The target is the actinomycete nucleoid-associated protein KTR9_0362: MAGLLAQAQQMQEKLLSAQNEIAATEVVGSAGNGLVTVTGNGTGEVTAVTIDPKVVDPDDVETLQDLLLGALADLSEKREQLASEKMGPLAGGLGGGLPGLGG

The starting binder is a nanobody, numbered sequentially along its chain: QVQLVESGGGLVQPGGSLRLSCAASGFTISSGLMSWVRQAPGEGFEWVSSILRSGRIIDGDSAKGRFTTSRDDAKNTLYLQMSNLQPEDTGVYYCATLRRRSPGRYRESWGQGTQVTVSS

Folding the sequences together gives this model.
Amino acid sequence: MAGLLAQAQQMQEKLLSAQNEIAATEVVGSAGNGLVTVTGNGTGEVTAVTIDPKVVDPDDVETLQDLLLGALADLSEKREQLASEKMGPLAGGLGGGLPGLGG
Amino acid sequence: QVQLVESGGGLVQPGGSLRLSCAASGFTISSGLMSWVRQAPGEGFEWVSSILRSGRIIDGDSAKGRFTTSRDDAKNTLYLQMSNLQPEDTGVYYCATLRRRSPGRYRESWGQGTQVTVSS
Repeated sequence: MAGLLAQAQQMQEKLLSAQNEIAATEVVGSAGNGLVTVTGNGTGEVTAVTIDPKVVDPDDVETLQDLLLGALADLSEKREQLASEKMGPLAGGLGGGLPGLGG
Repeated sequence: QVQLVESGGGLVQPGGSLRLSCAASGFTISSGLMSWVRQAPGEGFEWVSSILRSGRIIDGDSAKGRFTTSRDDAKNTLYLQMSNLQPEDTGVYYCATLRRRSPGRYRESWGQGTQVTVSS
């Protein structure tokens, strides 16, 4: 019982550390091979947007909209990959006691 | 099913010209952004140029003054006319598109590339 509690406490510390690492990690989504980028952290905040002035065209707002949405989708995908990479090993250790951690 | 097929690459001497083509199928090329991207041996990808939905062309630094991008909507084909080619232009040239697959879902699609070699 005491050894199992110590393992659970150790795992909790590793999960908090992974979550903090994810939150601190800068992630960049891109569309058009860099014509639009969006930067955020691993928890969902968007902190920067870059737009190449060459794609700014009042007669073609739809292209810019597509690029922005594409960059945001890429950012979301990369955030999911980051979370899987940092949390995947730890989820296996908790699967017996605490379901739903990866969710 | 979206498919992009590049052609027109080859061996050319410095100062020469080539015209690359990208035949698209499964979508209308005027419905999204179309781009030329290249990769030199051992290097990452370099954006060369794009044509917007409006038909407006934007060029990267490597294309300015030497390369001309165009789109033939009737043939659903993207072109890159390259002139004054130099050894540093050697690489695989790809066409790519960013298109909306469904609401909230976007897909970049690339062709297989065509080799351009500039050598004496």

The site on the target combines an acidic loop (D57, D59, D60), a helix face carrying E62, T63, D66, L67, L69 and G70, and a neighboring patch around G32, N33, L35 and K54. The binder's CDR2 meets the acidic loop, CDR1 and CDR3 lie against the helix, and framework residue W47 rests on target L35 and K54. Nothing here is measured in a lab: every structure and every effect comes from a computed prediction. Substitutions are always in the binder, and each is made on the working design, the best so far.

Does S50T/Y106D improve predicted binding to the target? No, it makes it far worse, and no reliable complex emerges. In CDR3, Y106 hydrogen-bonds to target D66 and covers target L69 and G70. Aspartate probably gives up that cover while putting a negative charge beside another. S50, in CDR2, only grazes target L35, and its share of the loss is unknown.

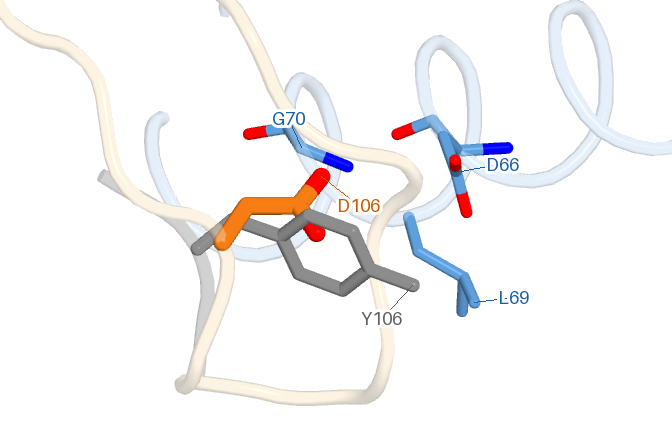
Y106D laid onto the earlier design's pose near target D66, L69 and G70, with the old side chain gray, the new one orange and target residues blue. Dashes in these pictures mark polar contacts in a single prediction; the text counts only contacts that most of the models share.

How does S50V/L98V stack up against the working design on predicted binding? Far behind it, with no dependable pose. L98, in CDR3, rests against target L67. Valine branches close to the backbone, so it may fit poorly there or crowd the space that the small S50 occupies.

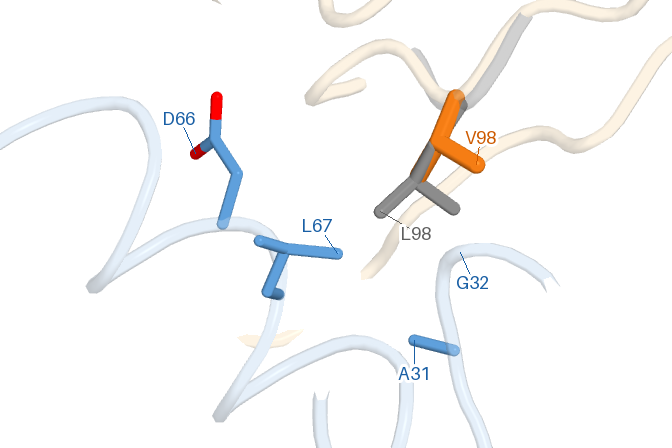
L98V laid onto the earlier design's pose near target D66 and L67.

Does L33D/L98M/Y106L strengthen the modelled binding? No, it gets much weaker, and the binder cannot be placed with confidence. L33, in CDR1, sits against target L35 and T63, where burying a carboxylate is likely to be costly. The other substitutions keep hydrophobic side chains by the helix and cannot be judged separately.

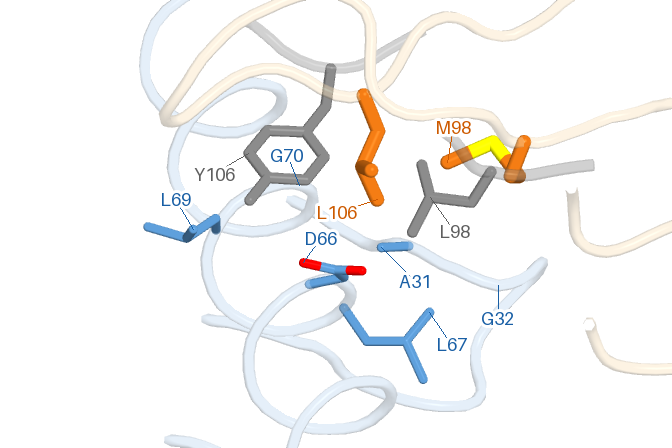
Y106L and L98M near target D66, L67, L69 and G70.

Does L33M/S54H/Y106V improve predicted binding? Yes, and this becomes the working design. M33 keeps the contacts with target L35 and T63 and also reaches target L67. In CDR2, H54 stays against target D60 and hydrogen-bonds to the backbone of target D59. V106 gives up tyrosine's hydrogen bond but still touches target D66 and L69, while the binder's R100 gains a salt bridge to that aspartate. The smaller valine may make room for the arginine, though the credit belongs to the whole set.

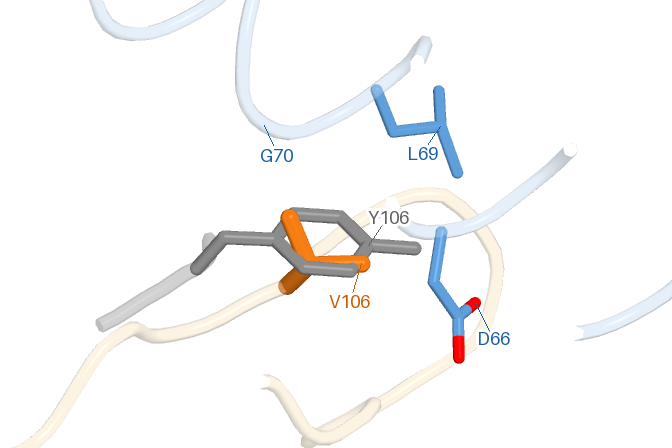
Y106V near target D66, L69 and G70.

How does R56E/I58T compare with the working design on predicted binding? It falls far behind, leaving no credible complex. In CDR2, R56 forms a salt bridge with target D57 and hydrogen-bonds to the backbone of target K54. Glutamate would probably turn that attraction into repulsion. Threonine also offers less hydrophobic surface where I58 meets target L35 and K54.

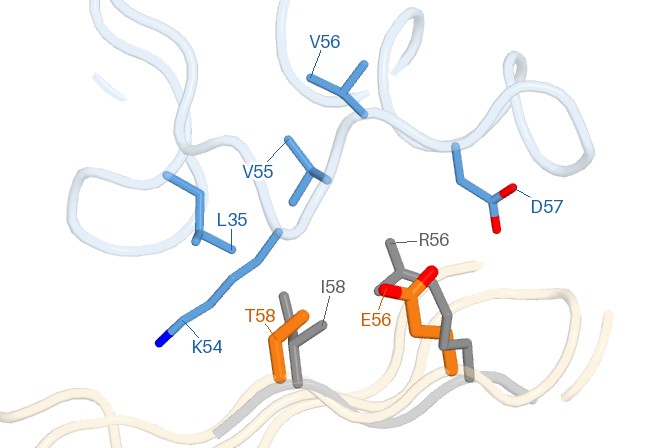
R56E and I58T near target L35, K54 and D57.

Is R53K/L98N/G104T predicted to strengthen binding? Yes, it does, and all three substitutions carry forward. In CDR2, R53 at this stage pairs with target E62, whereas K53 pairs with both target E62 and D66 and adds backbone hydrogen bonding with target T63. Lysine may simply sit better between these acids. N98 still touches target L67, so leucine is not essential there, and T104 in CDR3, like the glycine before it, only brushes target L69.

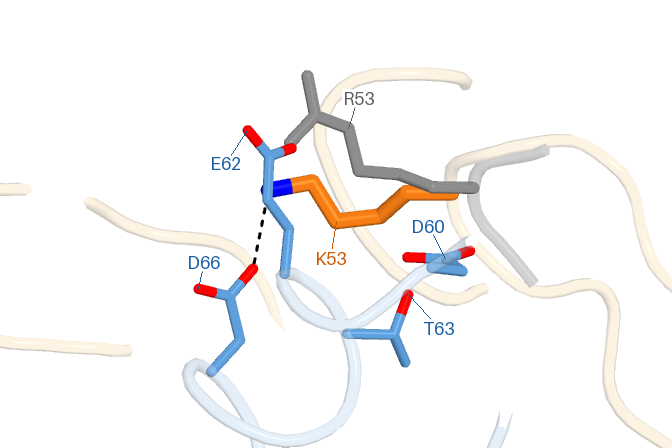
R53K near target D60, E62, T63 and D66.

Does H54S/R56K/I58A improve predicted binding? No, it is roughly neutral, so the working design stays. S54 trades the hydrogen bond to target D59 for an added one to target D60. K56 lies against target D57 without arginine's salt bridge, A58 still touches target K54, and the binder's L52 picks up target V55. This edge of the interface appears to accept smaller residues while the positive charge remains.

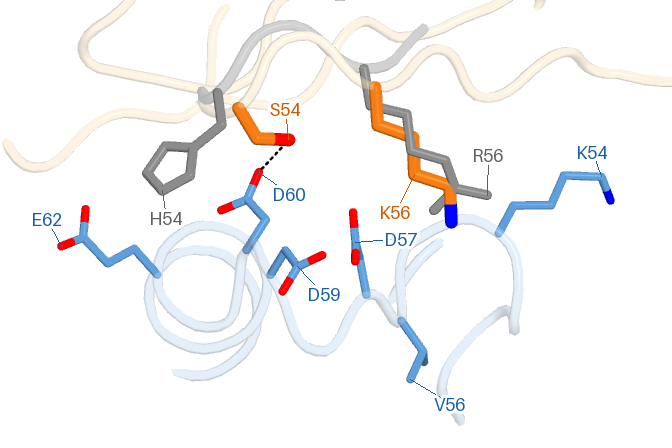
H54S and R56K near target K54, D57, D59 and D60.

Where does I58Y/V106A stand against the working design on predicted binding? Far behind it, with no trustworthy pose. V106 now spans target D66, L69 and G70, and alanine may be too small to cover them. Tyrosine may equally be too bulky where I58 meets target K54.

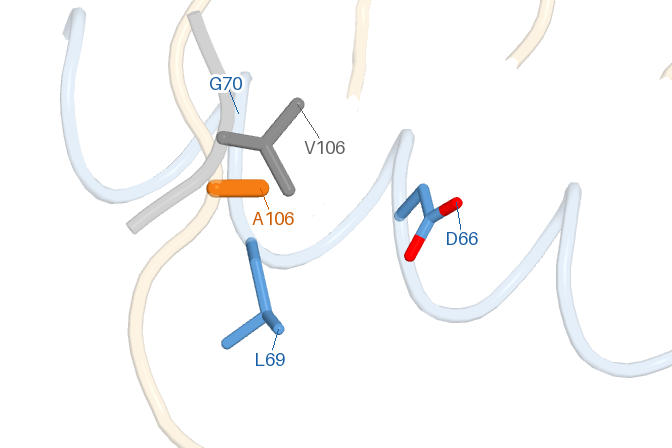
V106A near target D66, L69 and G70.

Does K53N/I58Q/P103S strengthen the computed binding? No, it gets much weaker, although a complex still forms. N53 hydrogen-bonds to target T63 and D66 but cannot keep lysine's salt bridges to target E62 and D66. Q58 adds a hydrogen bond to the backbone of target K54, while S103 in CDR3 loses proline's faint touch on target L69. The lost charge is the likeliest cause, which suggests that neutral hydrogen bonds are a poor replacement on so acidic a surface.

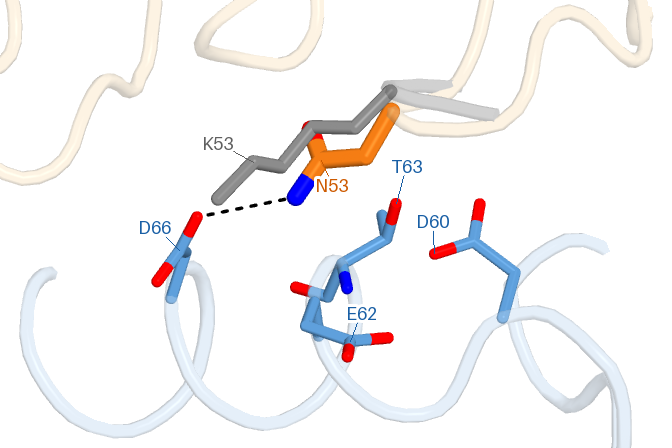
K53N near target D60, E62, T63 and D66.

Does M33N/V106S improve predicted binding? No, it makes it far worse, and the binder has no convincing placement. M33 lies against target L35, T63 and L67, and V106 against target L69 and its neighbors. Both substitutions put small polar groups on largely hydrophobic patches, probably sacrificing buried surface.

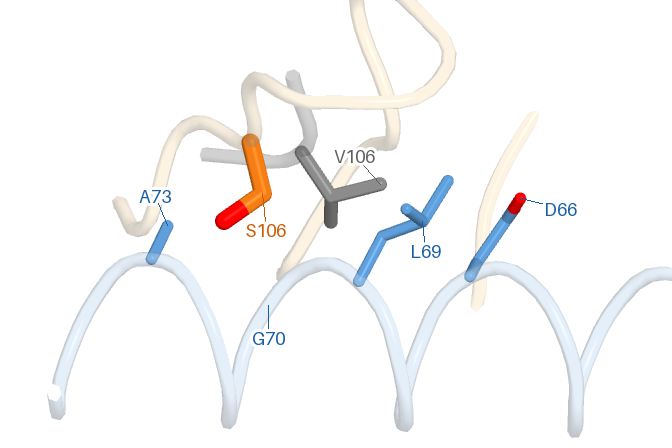
V106S laid onto the earlier design's pose near target D66, L69, G70 and A73.

How does S31D/K53E stack up against the working design on predicted binding? Far behind it, without a reliable complex. S31, in CDR1, sits at the fringe of target D66, and K53 bridges target E62 and D66. Both new side chains bring negative charge to this acidic cluster, so repulsion is the natural explanation.

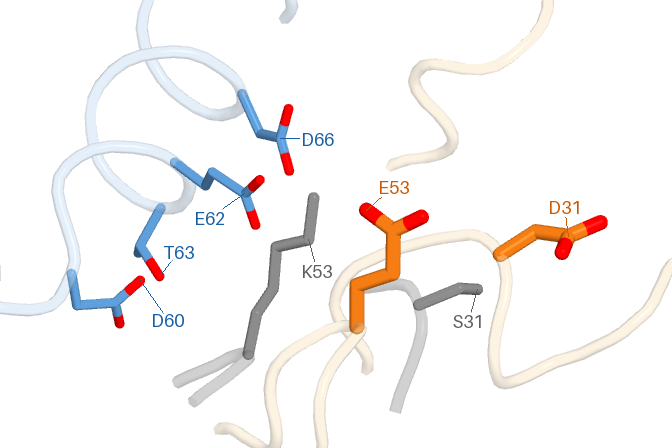
K53E and S31D near target D60, E62, T63 and D66.

Does R56K/I58V/R100Y strengthen the modelled binding? No, it gets weaker. Y100 spreads across target D66, L69 and G70, but arginine's salt bridge to that aspartate is gone, as is V106's contact with it. K56 again lacks the salt bridge to target D57, and V58 still touches target K54. Since K56 and a smaller residue 58 were tolerated earlier, R100Y is the main suspect: broader contact seems not to repay the lost charge.

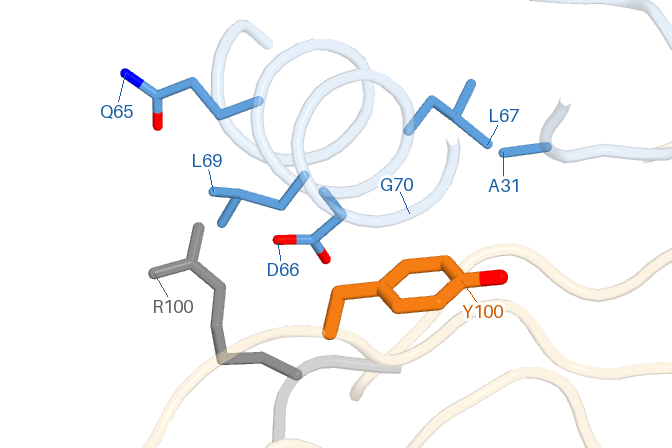
R100Y near target D66, L69 and G70.

Does S35H/L52Y/R56V improve predicted binding? No, it makes it far worse, and no dependable pose is found. Valine removes the positive charge facing target D57. Tyrosine may crowd the spot where L52, in CDR2, meets target T63. S35, in CDR1, has no consistent target contact, so its part is unclear.

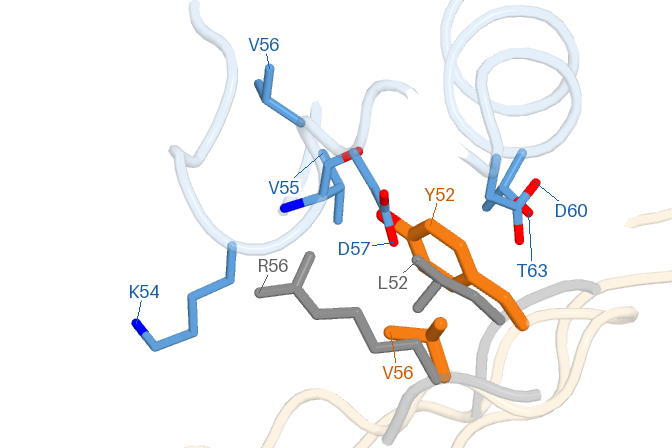
L52Y and R56V laid onto the earlier design's pose near target K54, D57 and T63.

How does S35V/S50T/H54T fare against the working design on predicted binding? It lands far behind, with no credible placement. H54 hydrogen-bonds with target D59 and D60, but serine has served there too, and S35 and S50 make little contact. The contacts therefore explain little, although every design that puts a branched residue at 50 fares badly.

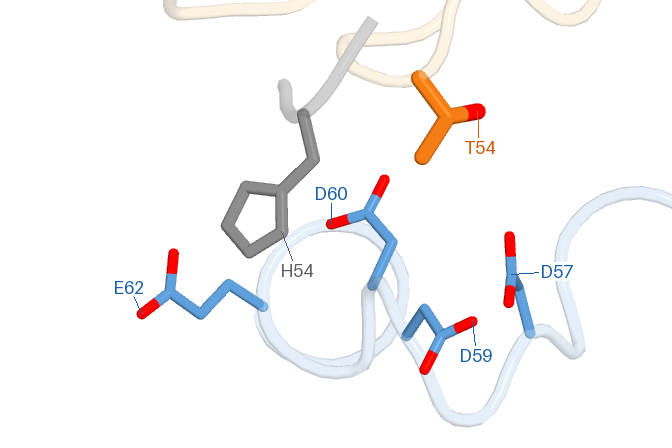
H54T near target D57, D59, D60 and E62.

Is G32A/M33Y predicted to strengthen binding? Yes, it does, and it becomes the working design. Y33 gives up methionine's contact with target L35 but keeps target T63 and L67, and it hydrogen-bonds to target N33 and the backbone of target G32. The binder's S35 also gains a hydrogen bond to target N33, while its E108 loses one to target G32. Tyrosine seems to suit a spot with a hydrophobic floor and a polar rim. The binder's A32 makes no lasting contact, though it could help indirectly by stiffening CDR1.

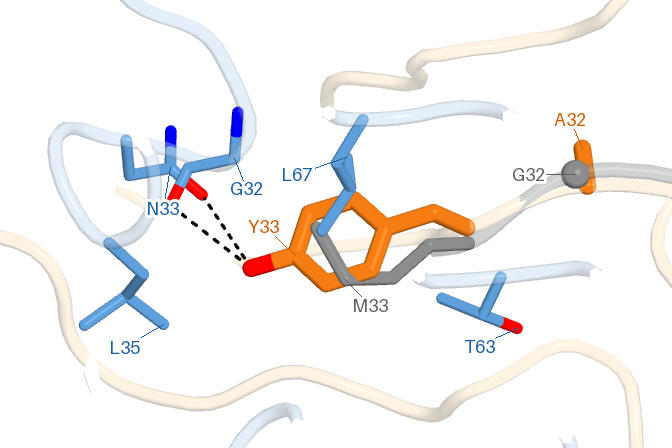
M33Y and G32A near target G32, N33, L35, T63 and L67.

Does Y33L/H54S/V106N improve predicted binding? No, it makes it far worse, though the complex holds together. L33 keeps target T63 and L67 but loses tyrosine's hydrogen bonds, and the binder's S35 and W47 both let go of target N33. N106 leaves target D66, L69 and G70 and merely skims target A73. S54 makes the same exchange at target D60 as in the neutral design, so positions 33 and 106 probably account for the drop.

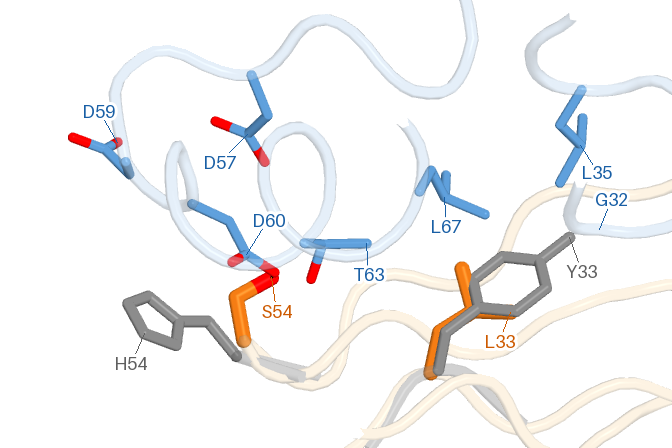
Y33L and H54S near target G32, D59, D60, T63 and L67.

How does L52Y/R56L/N98H stack up against the working design on predicted binding? Far behind it, with no trustworthy complex. Leucine removes the charge beside target D57 and cannot make arginine's hydrogen bond, now to the backbone of target V56. Rings may also fit poorly where L52 meets target T63 and where N98 lies between target G32 and L67.

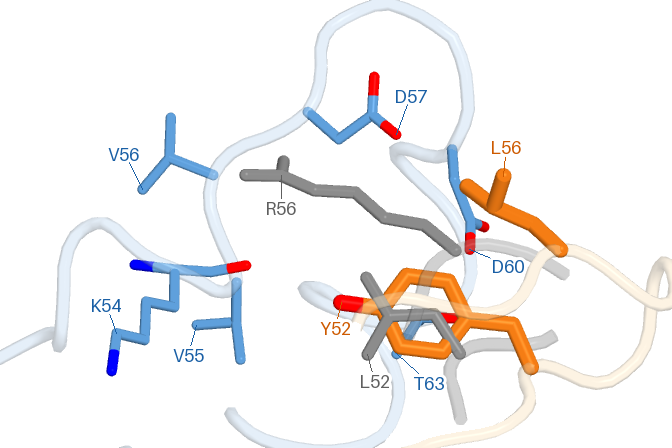
L52Y and R56L laid onto the earlier design's pose near target V56, D57 and T63.

The best design overall carries G32A/L33Y/R53K/S54H/L98N/G104T/Y106V. It is predicted to bind far better than the start, with moderate confidence in the modelled interface.

Its sequence is: QVQLVESGGGLVQPGGSLRLSCAASGFTISSAYMSWVRQAPGEGFEWVSSILKHGRIIDGDSAKGRFTTSRDDAKNTLYLQMSNLQPEDTGVYYCATNRRRSPTRVRESWGQGTQVTVSS

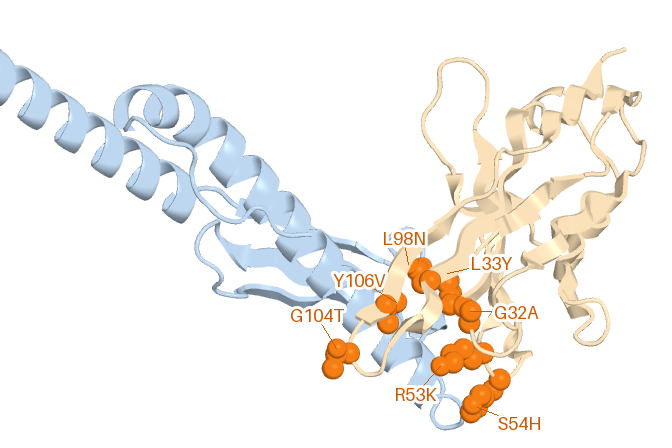
The final complex, with the target pale blue, the binder pale orange and side chains that differ from the start as orange spheres.

The predictions favor a binder that meets this target's acids with positive charge: K53 between target E62 and D66, R100 on target D66, and arginine or possibly lysine at 56 beside target D57. They also favor hydrophobic cover for the helix, with V106 over target L69 and G70, L52 on target T63, and Y33 resting on target T63 and L67 while hydrogen-bonding to the loop at target G32 and N33. N98 suits the space between that loop and target L67. Position 54 accepts histidine or serine against target D60, and 58 accepts isoleucine or alanine against target K54.

The predictions disfavor acidic side chains facing the site, loss of charge at 53, 56 or 100, and small polar residues at 33 or 106. Branched residues at 50 and tyrosine at 52 also appear only in designs that fare badly. Because every design changes several positions together, these preferences are inferences from recurring patterns.